Reading mutations in a minibinder against a Pseudomonas DUF3077 protein

The target is a DUF3077 domain-containing protein from Pseudomonas.

Target sequence: MSHPKNSTSKALAQVAVTQPFEVVDHMKDEFLQVRHDVAVTDALELSSARLSEVLLFIRDHTDEESGLRNSGVHLIQEHLAGAKALLDSSVNGIIAAQRAGGAQ

Starting binder, the first parent: DSFVDELALTIRLAAKAGYEEALEVIFKIIKLLFILKLLTDPNFDPEEFREFFKEIYEETGDEEFAKRIDEVYDEEVS

A model of the two together, with the target as the first chain:
Amino acid sequence: MSHPKNSTSKALAQVAVTQPFEVVDHMKDEFLQVRHDVAVTDALELSSARLSEVLLFIRDHTDEESGLRNSGVHLIQEHLAGAKALLDSSVNGIIAAQRAGGAQ
Amino acid sequence: DSFVDELALTIRLAAKAGYEEALEVIFKIIKLLFILKLLTDPNFDPEEFREFFKEIYEETGDEEFAKRIDEVYDEEVS
């Protein structure tokens, strides 16, 4: 079943922006958050970029004898926490845009 | 896995809204997560991941993305 791809749906999606969402770091602290009012596509692109950085970091360190140090593990954890928060804030933004658009 | 579940929800929401640009970015995230799990999780089941996201895309009617899941699998799992 195909979905609608017309300009009306694209216009509604272009107003979708992030909702505030706490980043839970590896210490379970919630000091940081994804800011509101970022275009959802920009937030999703940053989430993608965070994952790409993690993959490159892992690849660069798998050739080392000692493997990852604790600081490397913490960097990976922080990038993944950020990528997850960007995804979650974008989800909430799409839900909010759909409710504001009045689709019933 | 909460990351996987949230991606599934995002696909459904973006597909319902016809938000094609978001679907493309979500797919990039899925591919990166797949590769990450292959590299880092010794208990990861790539067939289960493949089937899960194919079913989501088939449910939304995005059969082109369902085919692209198979292509990523073939590319990365050989």
């Amino acid at each position: 079943m195909s979905h609608p791809k017309n300009s009306t749906s694209k216009a509604l999606a272009q107003v979708a922006v992030t909702q505030p969402f706490e980043v839970v770091d590896h210490m379970k602290d919630e000091f940081l958050q994804v800011r509101h009012d970022v275009a959802v596509t920009d937030a999703l692109e940053l989430s993608s970029a965070r994952l790409s950085e993690v993959l490159l970091f892992i690849r660069d360190h798998t050739d080392e004898e000692s493997g990852l140090r604790n600081s490397g593990v913490h960097l990976i954890q922080e990038h993944l926490a950020g990528a997850k928060a960007l995804l979650d804030s974008s989800v909430n933004g799409i839900i909010a845009a759909q409710r504001a658009g009045g689709a019933q | 896995d909460s990351f996987v579940d949230e991606l599934a929800l995002t696909i459904r929401l973006a597909a319902k809204a016809g938000y094609e640009e978001a679907l493309e970015v979500i797919f990039k995230i899925i591919k990166l997560l797949f590769i990450l799990k292959l590299l880092t999780d010794p208990n990861f089941d790539p067939e289960e991941f493949r089937e899960f996201f194919k079913e989501i895309y088939e449910e939304t009617g995005d059969e082109e993305f369902a085919k692209r899941i198979d292509e990523v699998y073939d590319e990365e799992v050989s």

All structures here are modelled, and all binding outcomes are predicted from them rather than measured.

Q: Round 1. True or false: compared with the parent, glutamate in place of the binder's Leu32 changes binding very little.

A: True, as predicted. On helix 2, the leucine rests against target Ser48, Leu51 and Leu55. Glutamate keeps those contacts and hydrogen-bonds to target Ser48 and Ser52, which may offset the cost of partly burying a charge. The parent stays.

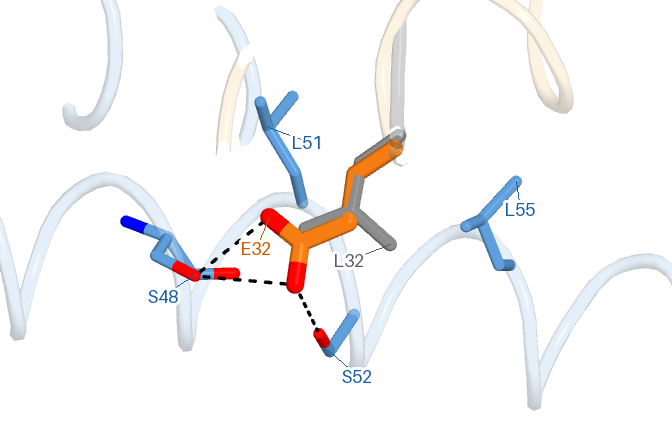
Glutamate (orange) in place of Leu32 (gray), with target Ser48, Leu51, Ser52 and Leu55 (blue). These views use one predicted model apiece and draw its polar contacts as dashes; a bond that most other predictions lack is treated as absent in the text.

Q: Round 2. In what direction, if any, would methionine in place of Phe3 and arginine in place of Glu6 move binding?

A: Downward, in the prediction. On helix 1, Phe3 nestles among target Leu51, Ala83, Lys84 and Leu87, while Glu6 lies against target Leu87, Asp88 and Val91. The variant cannot be placed reliably, so contacts cannot tell us which mutation is responsible.

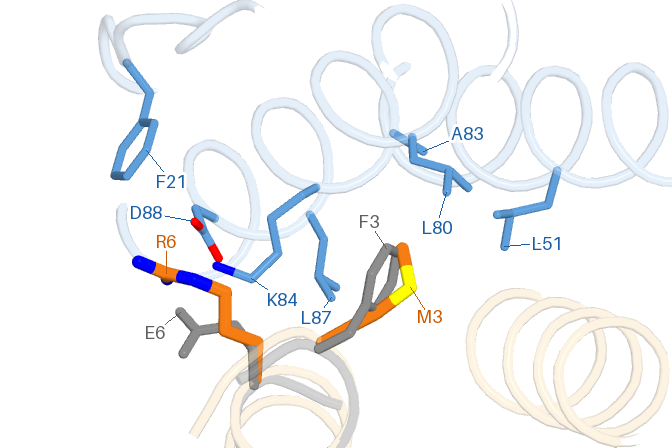
Methionine in place of Phe3 and arginine in place of Glu6, overlaid on the parent's pose near target Leu51, Leu87 and Asp88.

Q: Round 3. Before alanine in place of Thr10 goes on the order sheet, does it hurt binding?

A: No, it is predicted to help. The helix 1 threonine presses on target Leu87 and Val91, which alanine only grazes. Removing a polar, branched side chain from this greasy surface may ease the fit, and alanine also favors helices. Ala10 is carried forward.

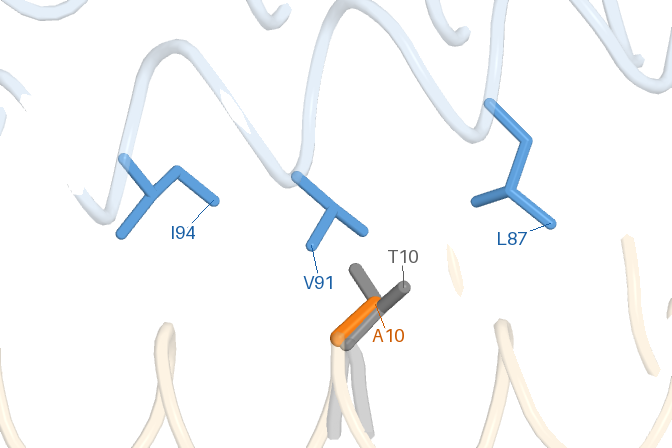
Alanine in place of Thr10, with target Leu87, Val91 and Ile94.

Q: Round 4. Could phenylalanine in place of Glu6 cost the binder some of its grip?

A: Yes, the predicted grip loosens greatly. Glu6 sits near the like charge of target Asp88, yet replacing it with a ring leaves no dependable pose. Perhaps this partly polar spot cannot accommodate a bulky aromatic group.

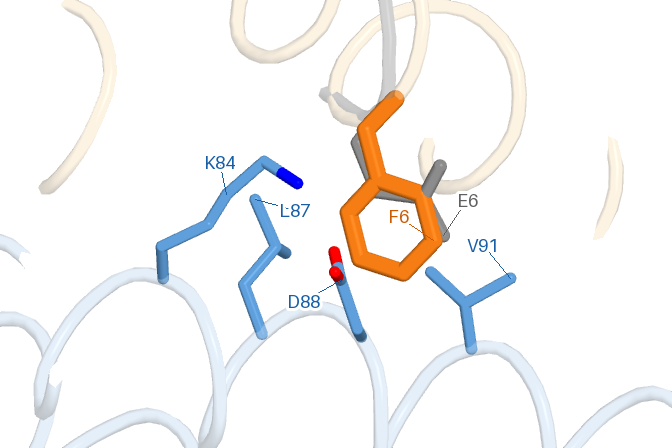
Phenylalanine in place of Glu6, overlaid on the parent's pose near target Leu87, Asp88 and Val91.

Q: Round 5. How does the variant with lysine in place of Val25 stack up against the parent?

A: Ahead of it on computed binding. Like valine, this helix 2 lysine leans on target Leu44 and Glu45, but it adds a salt bridge to Glu45, a likely source of the gain. Binder Ile26 and Ile29 pick up target Leu44 and Ser47 respectively, while binder Tyr19 loses target Ile94. Lys25 joins the parent.

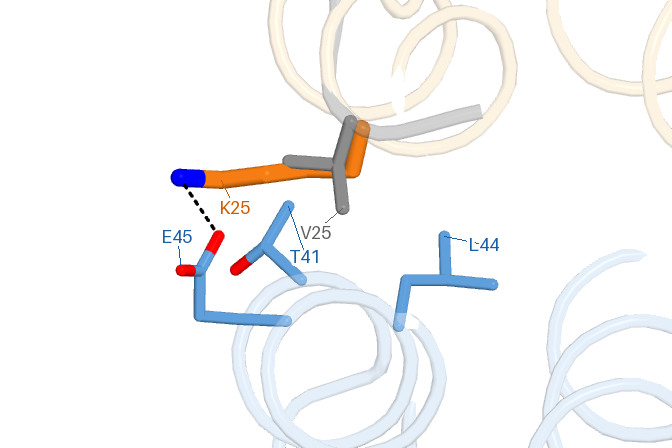
Lysine in place of Val25, with target Thr41, Leu44 and Glu45.

Q: Round 6. Claim: a variant with tyrosine in place of both Lys25 and Leu32 binds about as well as the parent. True or false?

A: False; it is predicted to bind worse. Both rings keep the old packing, and Tyr32 also reaches target Ser52. However, binder positions 25 and 28 lose their salt bridges to target Glu45. That could explain the drop, though neither mutation is tested alone.

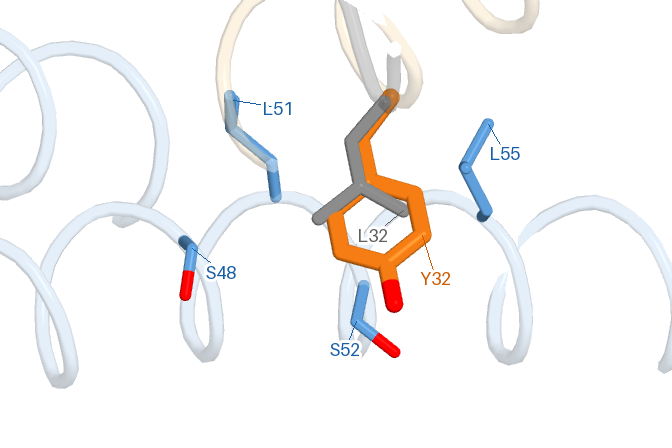
Tyrosine in place of Leu32, with target Ser48, Leu51, Ser52 and Leu55.

Q: Round 7. True or false: aspartate in place of Tyr19 changes binding very little.

A: False; modelled binding deteriorates. This loop tyrosine rests on target Thr41, whereas aspartate scarcely reaches target Ala13 or Thr41. A negative charge with no partner may be costly here.

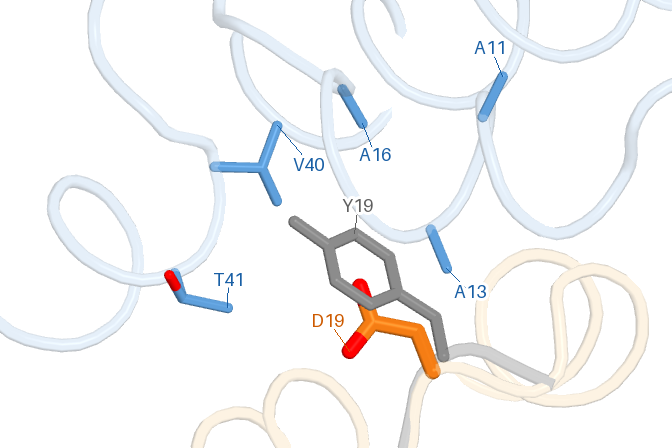
Aspartate in place of Tyr19, with target Ala13, Ala16 and Thr41.

Q: Round 8. Which way, if any, would proline in place of Glu21 and arginine in place of Leu39 move binding?

A: Neither; predicted binding stays put. Early in helix 2, proline gives up most of the glutamate's contact with target Thr41, while binder Tyr19 gains target Val40. Leucine and arginine at position 39 both merely brush target Leu55. Both sites seem peripheral, and neither mutation is kept.

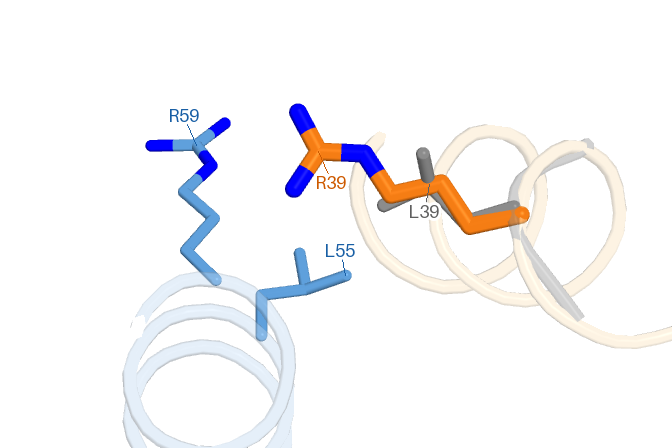
Arginine in place of Leu39, with target Leu55 and Arg59.

Q: Round 9. Before I order lysine in place of both Leu13 and Leu33, tell me: does that hurt binding?

A: Yes, predicted binding suffers badly, and no trustworthy pose emerges. On helix 1, Leu13 covers target Ile94 and Ile95, with a backbone hydrogen bond to target Gln98. Leu33, on helix 2, hardly meets target Leu51. Charges here could spoil a hydrophobic contact, the binder's own fold, or both.

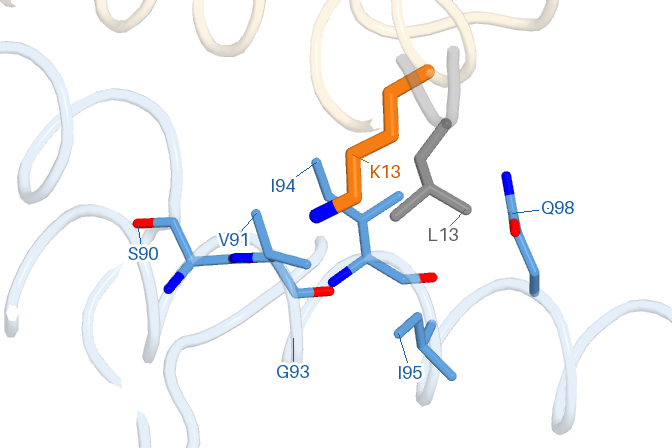
Lysine in place of Leu13, overlaid on the parent's pose near target Ile94, Ile95 and Gln98.

Q: Round 10. Could arginine in place of Phe3 and serine in place of Ile29 weaken the binder's grip?

A: Yes, the computed grip loosens sharply. In the parent, Phe3 fills the patch around target Leu51 and Leu87, and Ile29 lies on target Leu44, Ser47 and Ser48. The variant's placement is uncertain, but losing nonpolar packing from both helices is a plausible cause.

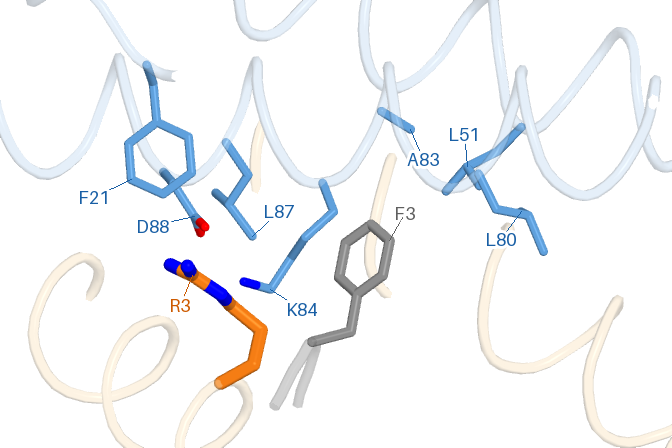
Arginine in place of Phe3, overlaid on the parent's pose near target Leu51, Ala83, Lys84 and Leu87.

Q: Round 11. How does asparagine in place of Lys25, with tyrosine in place of Lys28, compare with the parent?

A: Far behind it on predicted binding. Both lysines pair with target Glu45, and neither replacement is charged. Losing that attraction probably matters, though there is no reliable pose to confirm it.

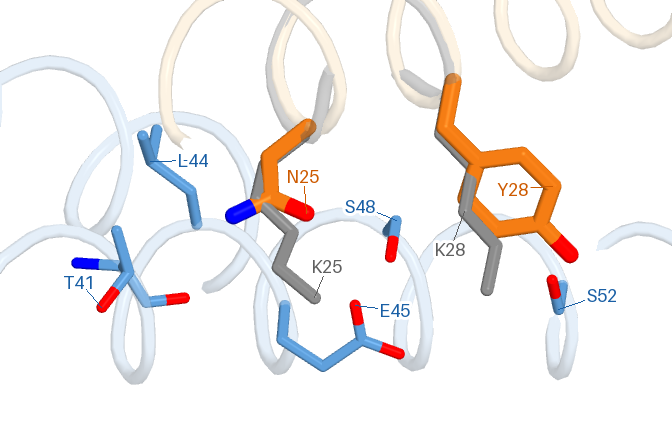
Asparagine in place of Lys25 and tyrosine in place of Lys28, overlaid on the parent's pose near target Leu44, Glu45 and Ser48.

Q: Round 12. Claim: the parent and a variant with isoleucine in place of Leu13 bind about equally. True or false?

A: True, in the model. Isoleucine still covers target Ile94 and Ile95, suggesting that either aliphatic shape serves. The backbone hydrogen bond to target Gln98 goes, but binder Ala17 now touches that residue, and binder Tyr19 meets target Ala13 and Gln14. Leu13 stays.

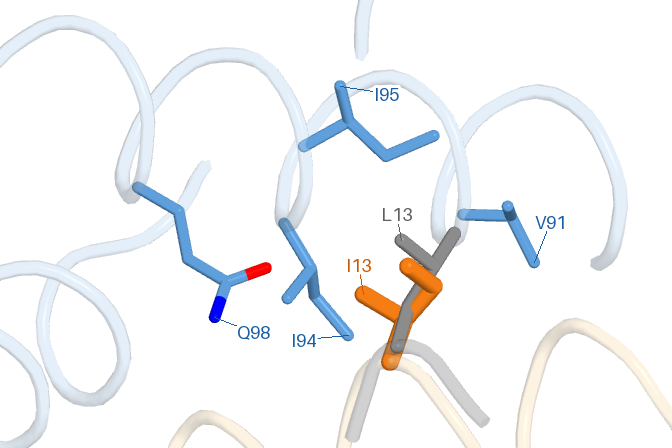
Isoleucine in place of Leu13, with target Ile94, Ile95 and Gln98.

Q: Round 13. True or false: tyrosine in place of Ala22 and threonine in place of Lys28 leave binding much as it is.

A: False; predicted binding deteriorates steeply, with no convincing pose. Ala22, on helix 2, just skims target Thr41 and Leu44, where a large ring may not fit. Threonine cannot reproduce the salt bridge from Lys28 to target Glu45. Either mutation could be responsible.

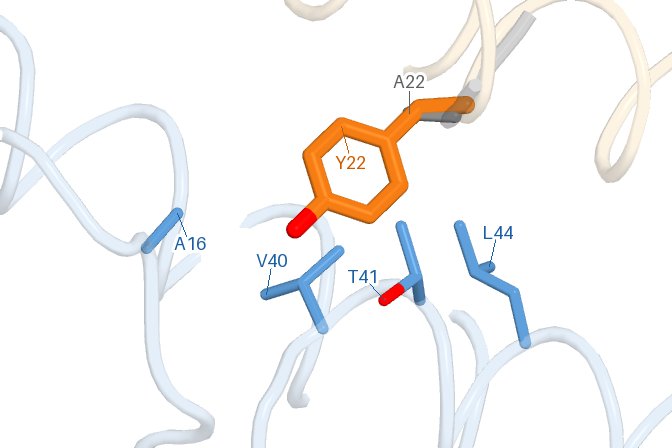
Tyrosine in place of Ala22, overlaid on the parent's pose near target Thr41 and Leu44.

Q: Round 14. In what direction, if any, would serine in place of Asp1 and glutamine in place of Glu6 move binding?

A: Upward, by the prediction. Asp1 has no lasting target contact, whereas Ser1 makes a backbone hydrogen bond to target Lys84. Gln6 stays against target Leu87, lets go of Val91, and hydrogen-bonds to Asp88. Turning a repulsion into a hydrogen bond likely helps, although the mutations are not separated. Both enter the parent.

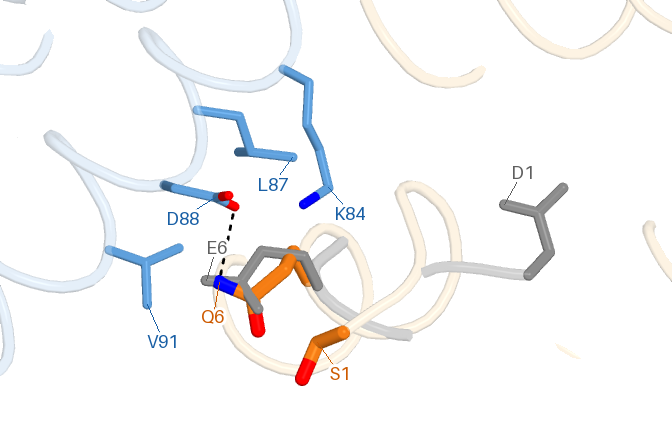
Serine in place of Asp1 and glutamine in place of Glu6, with target Lys84, Leu87 and Asp88.

Q: Round 15. Before I put methionine in place of Tyr19 on the order sheet, does it hurt binding?

A: No, it is expected to be essentially neutral. Tyr19 now lies against target Ala13, Ala16 and Ile94, and methionine retains Ala13 and Ile94. The ring appears dispensable, but the parent is unchanged.

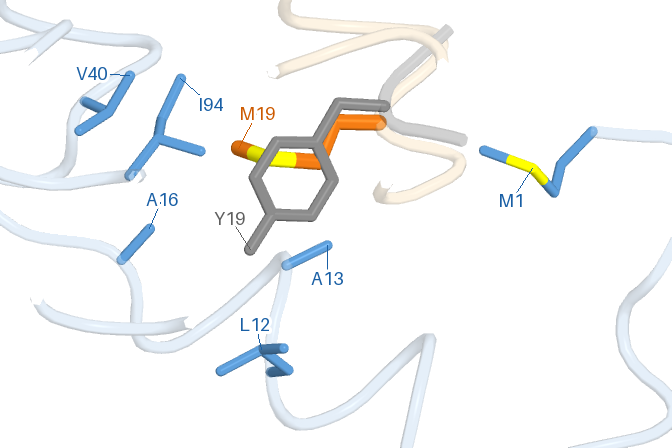
Methionine in place of Tyr19, with target Ala13, Ala16 and Ile94.

Q: Round 16. Could glutamate in place of Leu32 cost the current parent some grip?

A: No, the modelled grip stays as before. Glutamate again hydrogen-bonds to target Ser48 and Ser52 while touching Leu51 and Leu55, apparently an even trade. Binder Tyr19 shifts from target Ala16 to Gln14, and binder Ile29 loses target Ser47. Leu32 is retained.

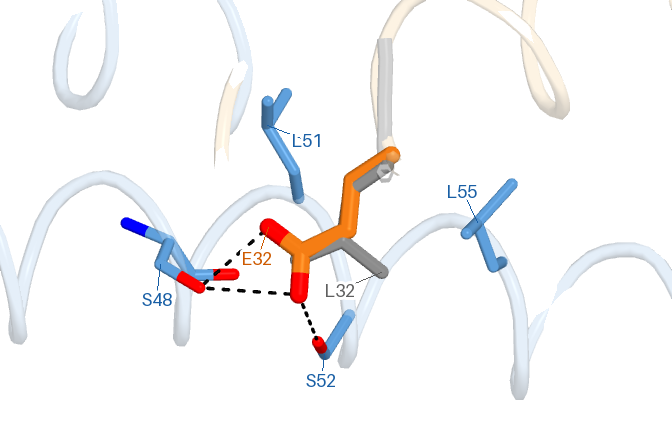
Glutamate in place of Leu32, with target Ser48, Leu51, Ser52 and Leu55.

Q: Round 17. How does asparagine in place of Tyr19 stack up against the parent?

A: Roughly level on predicted binding. The ring's packing gives way to a hydrogen bond with the backbone of target Ala13. Since similarly sized aspartate fares worse, albeit in an earlier parent, charge may matter more than size here. Tyr19 stays.

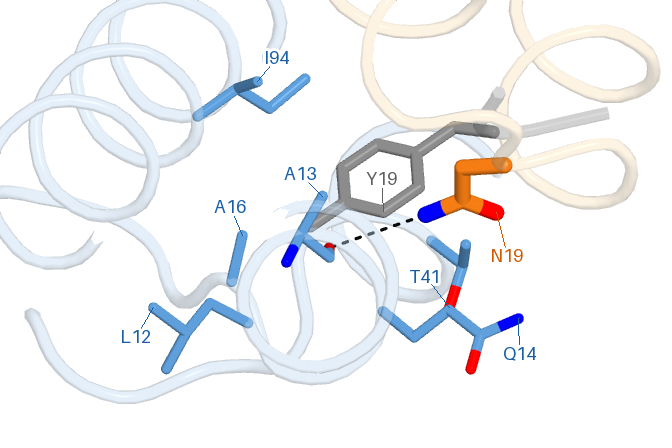
Asparagine in place of Tyr19, with target Ala13, Ala16 and Ile94.

Q: Round 18. Claim: with glutamine in place of Phe3 and phenylalanine in place of Leu13, binding about equals the parent's. True or false?

A: False; the variant is predicted to bind far worse. Gln3 loses the ring's packing and only grazes target Lys84. Phe13 keeps target Ile95 but trades Ile94 for packing and a backbone hydrogen bond with Gln98. Binder Ser1 and Gln6 lose their hydrogen bonds, and Gln6 slides from target Leu87 to Val91. The start of helix 1 seems to lose its anchor, though either mutation may contribute.

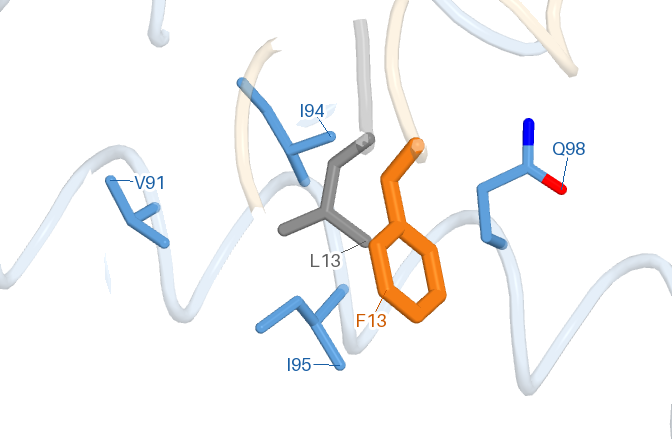
Phenylalanine in place of Leu13, with target Ile94, Ile95 and Gln98.

Q: Round 19. True or false: aspartate in place of Ser2 and methionine in place of Phe3 change binding very little.

A: True, as computed. Position 2, in the opening loop, has only glancing contact with target Lys84 either way. Methionine misses target Leu51 but holds Ala83, Lys84 and Leu87, while binder Ile29 loses target Ser47. This tolerance points to Arg6 as the likelier problem in round 2. Neither mutation is kept.

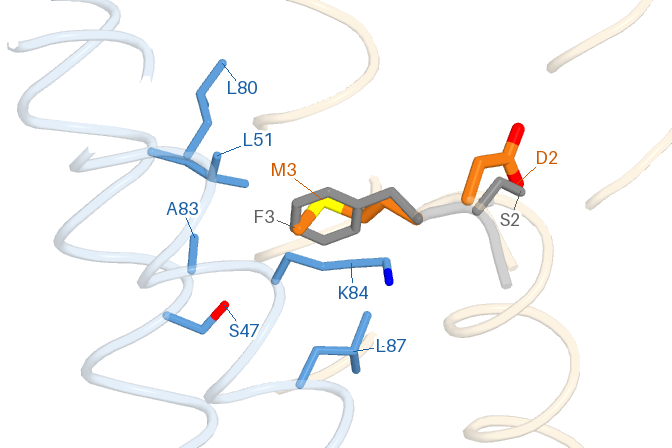
Aspartate in place of Ser2 and methionine in place of Phe3, with target Leu51, Ala83, Lys84 and Leu87.

The best design overall carries Ser1, Gln6, Ala10 and Lys25. It is predicted to bind far better than the start, with a confidently modelled interface.

Final sequence: SSFVDQLALAIRLAAKAGYEEALEKIFKIIKLLFILKLLTDPNFDPEEFREFFKEIYEETGDEEFAKRIDEVYDEEVS

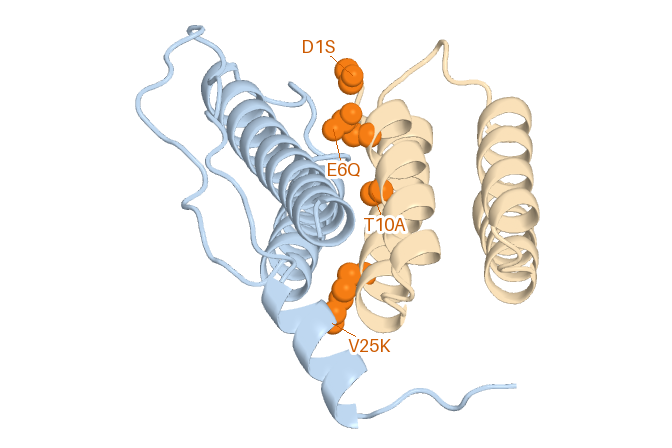
The final complex, with the target pale blue, the binder pale orange and side chains that differ from the start as orange spheres.

The predictions favor a binder that lays two largely nonpolar helical faces against the target's helices. On helix 1, they favor a sizeable hydrophobic residue, phenylalanine or methionine, at position 3 against target Ala83, Lys84 and Leu87, and leucine or isoleucine at 13 against target Ile94 and Ile95. Between them, small alanine suits position 10. Neutral glutamine at 6, facing target Asp88, does well together with serine at 1.

On helix 2, they favor lysines at 25 and 28 to pair with target Glu45. Binder Ile26, Ile29, Leu32, Ile35 and Leu36 cover the target from Leu44 to Leu55, although of these only position 32 is varied alone, and it also accepts glutamate. Loop position 19 takes tyrosine, methionine or asparagine.

The predictions argue against phenylalanine at 6 and aspartate at 19. Less certainly, because the mutations come in pairs, they also argue against polar or charged residues at 3, 13 and 29, lysine at 33, arginine at 6, a bulky ring at 22, and giving up either lysine facing target Glu45.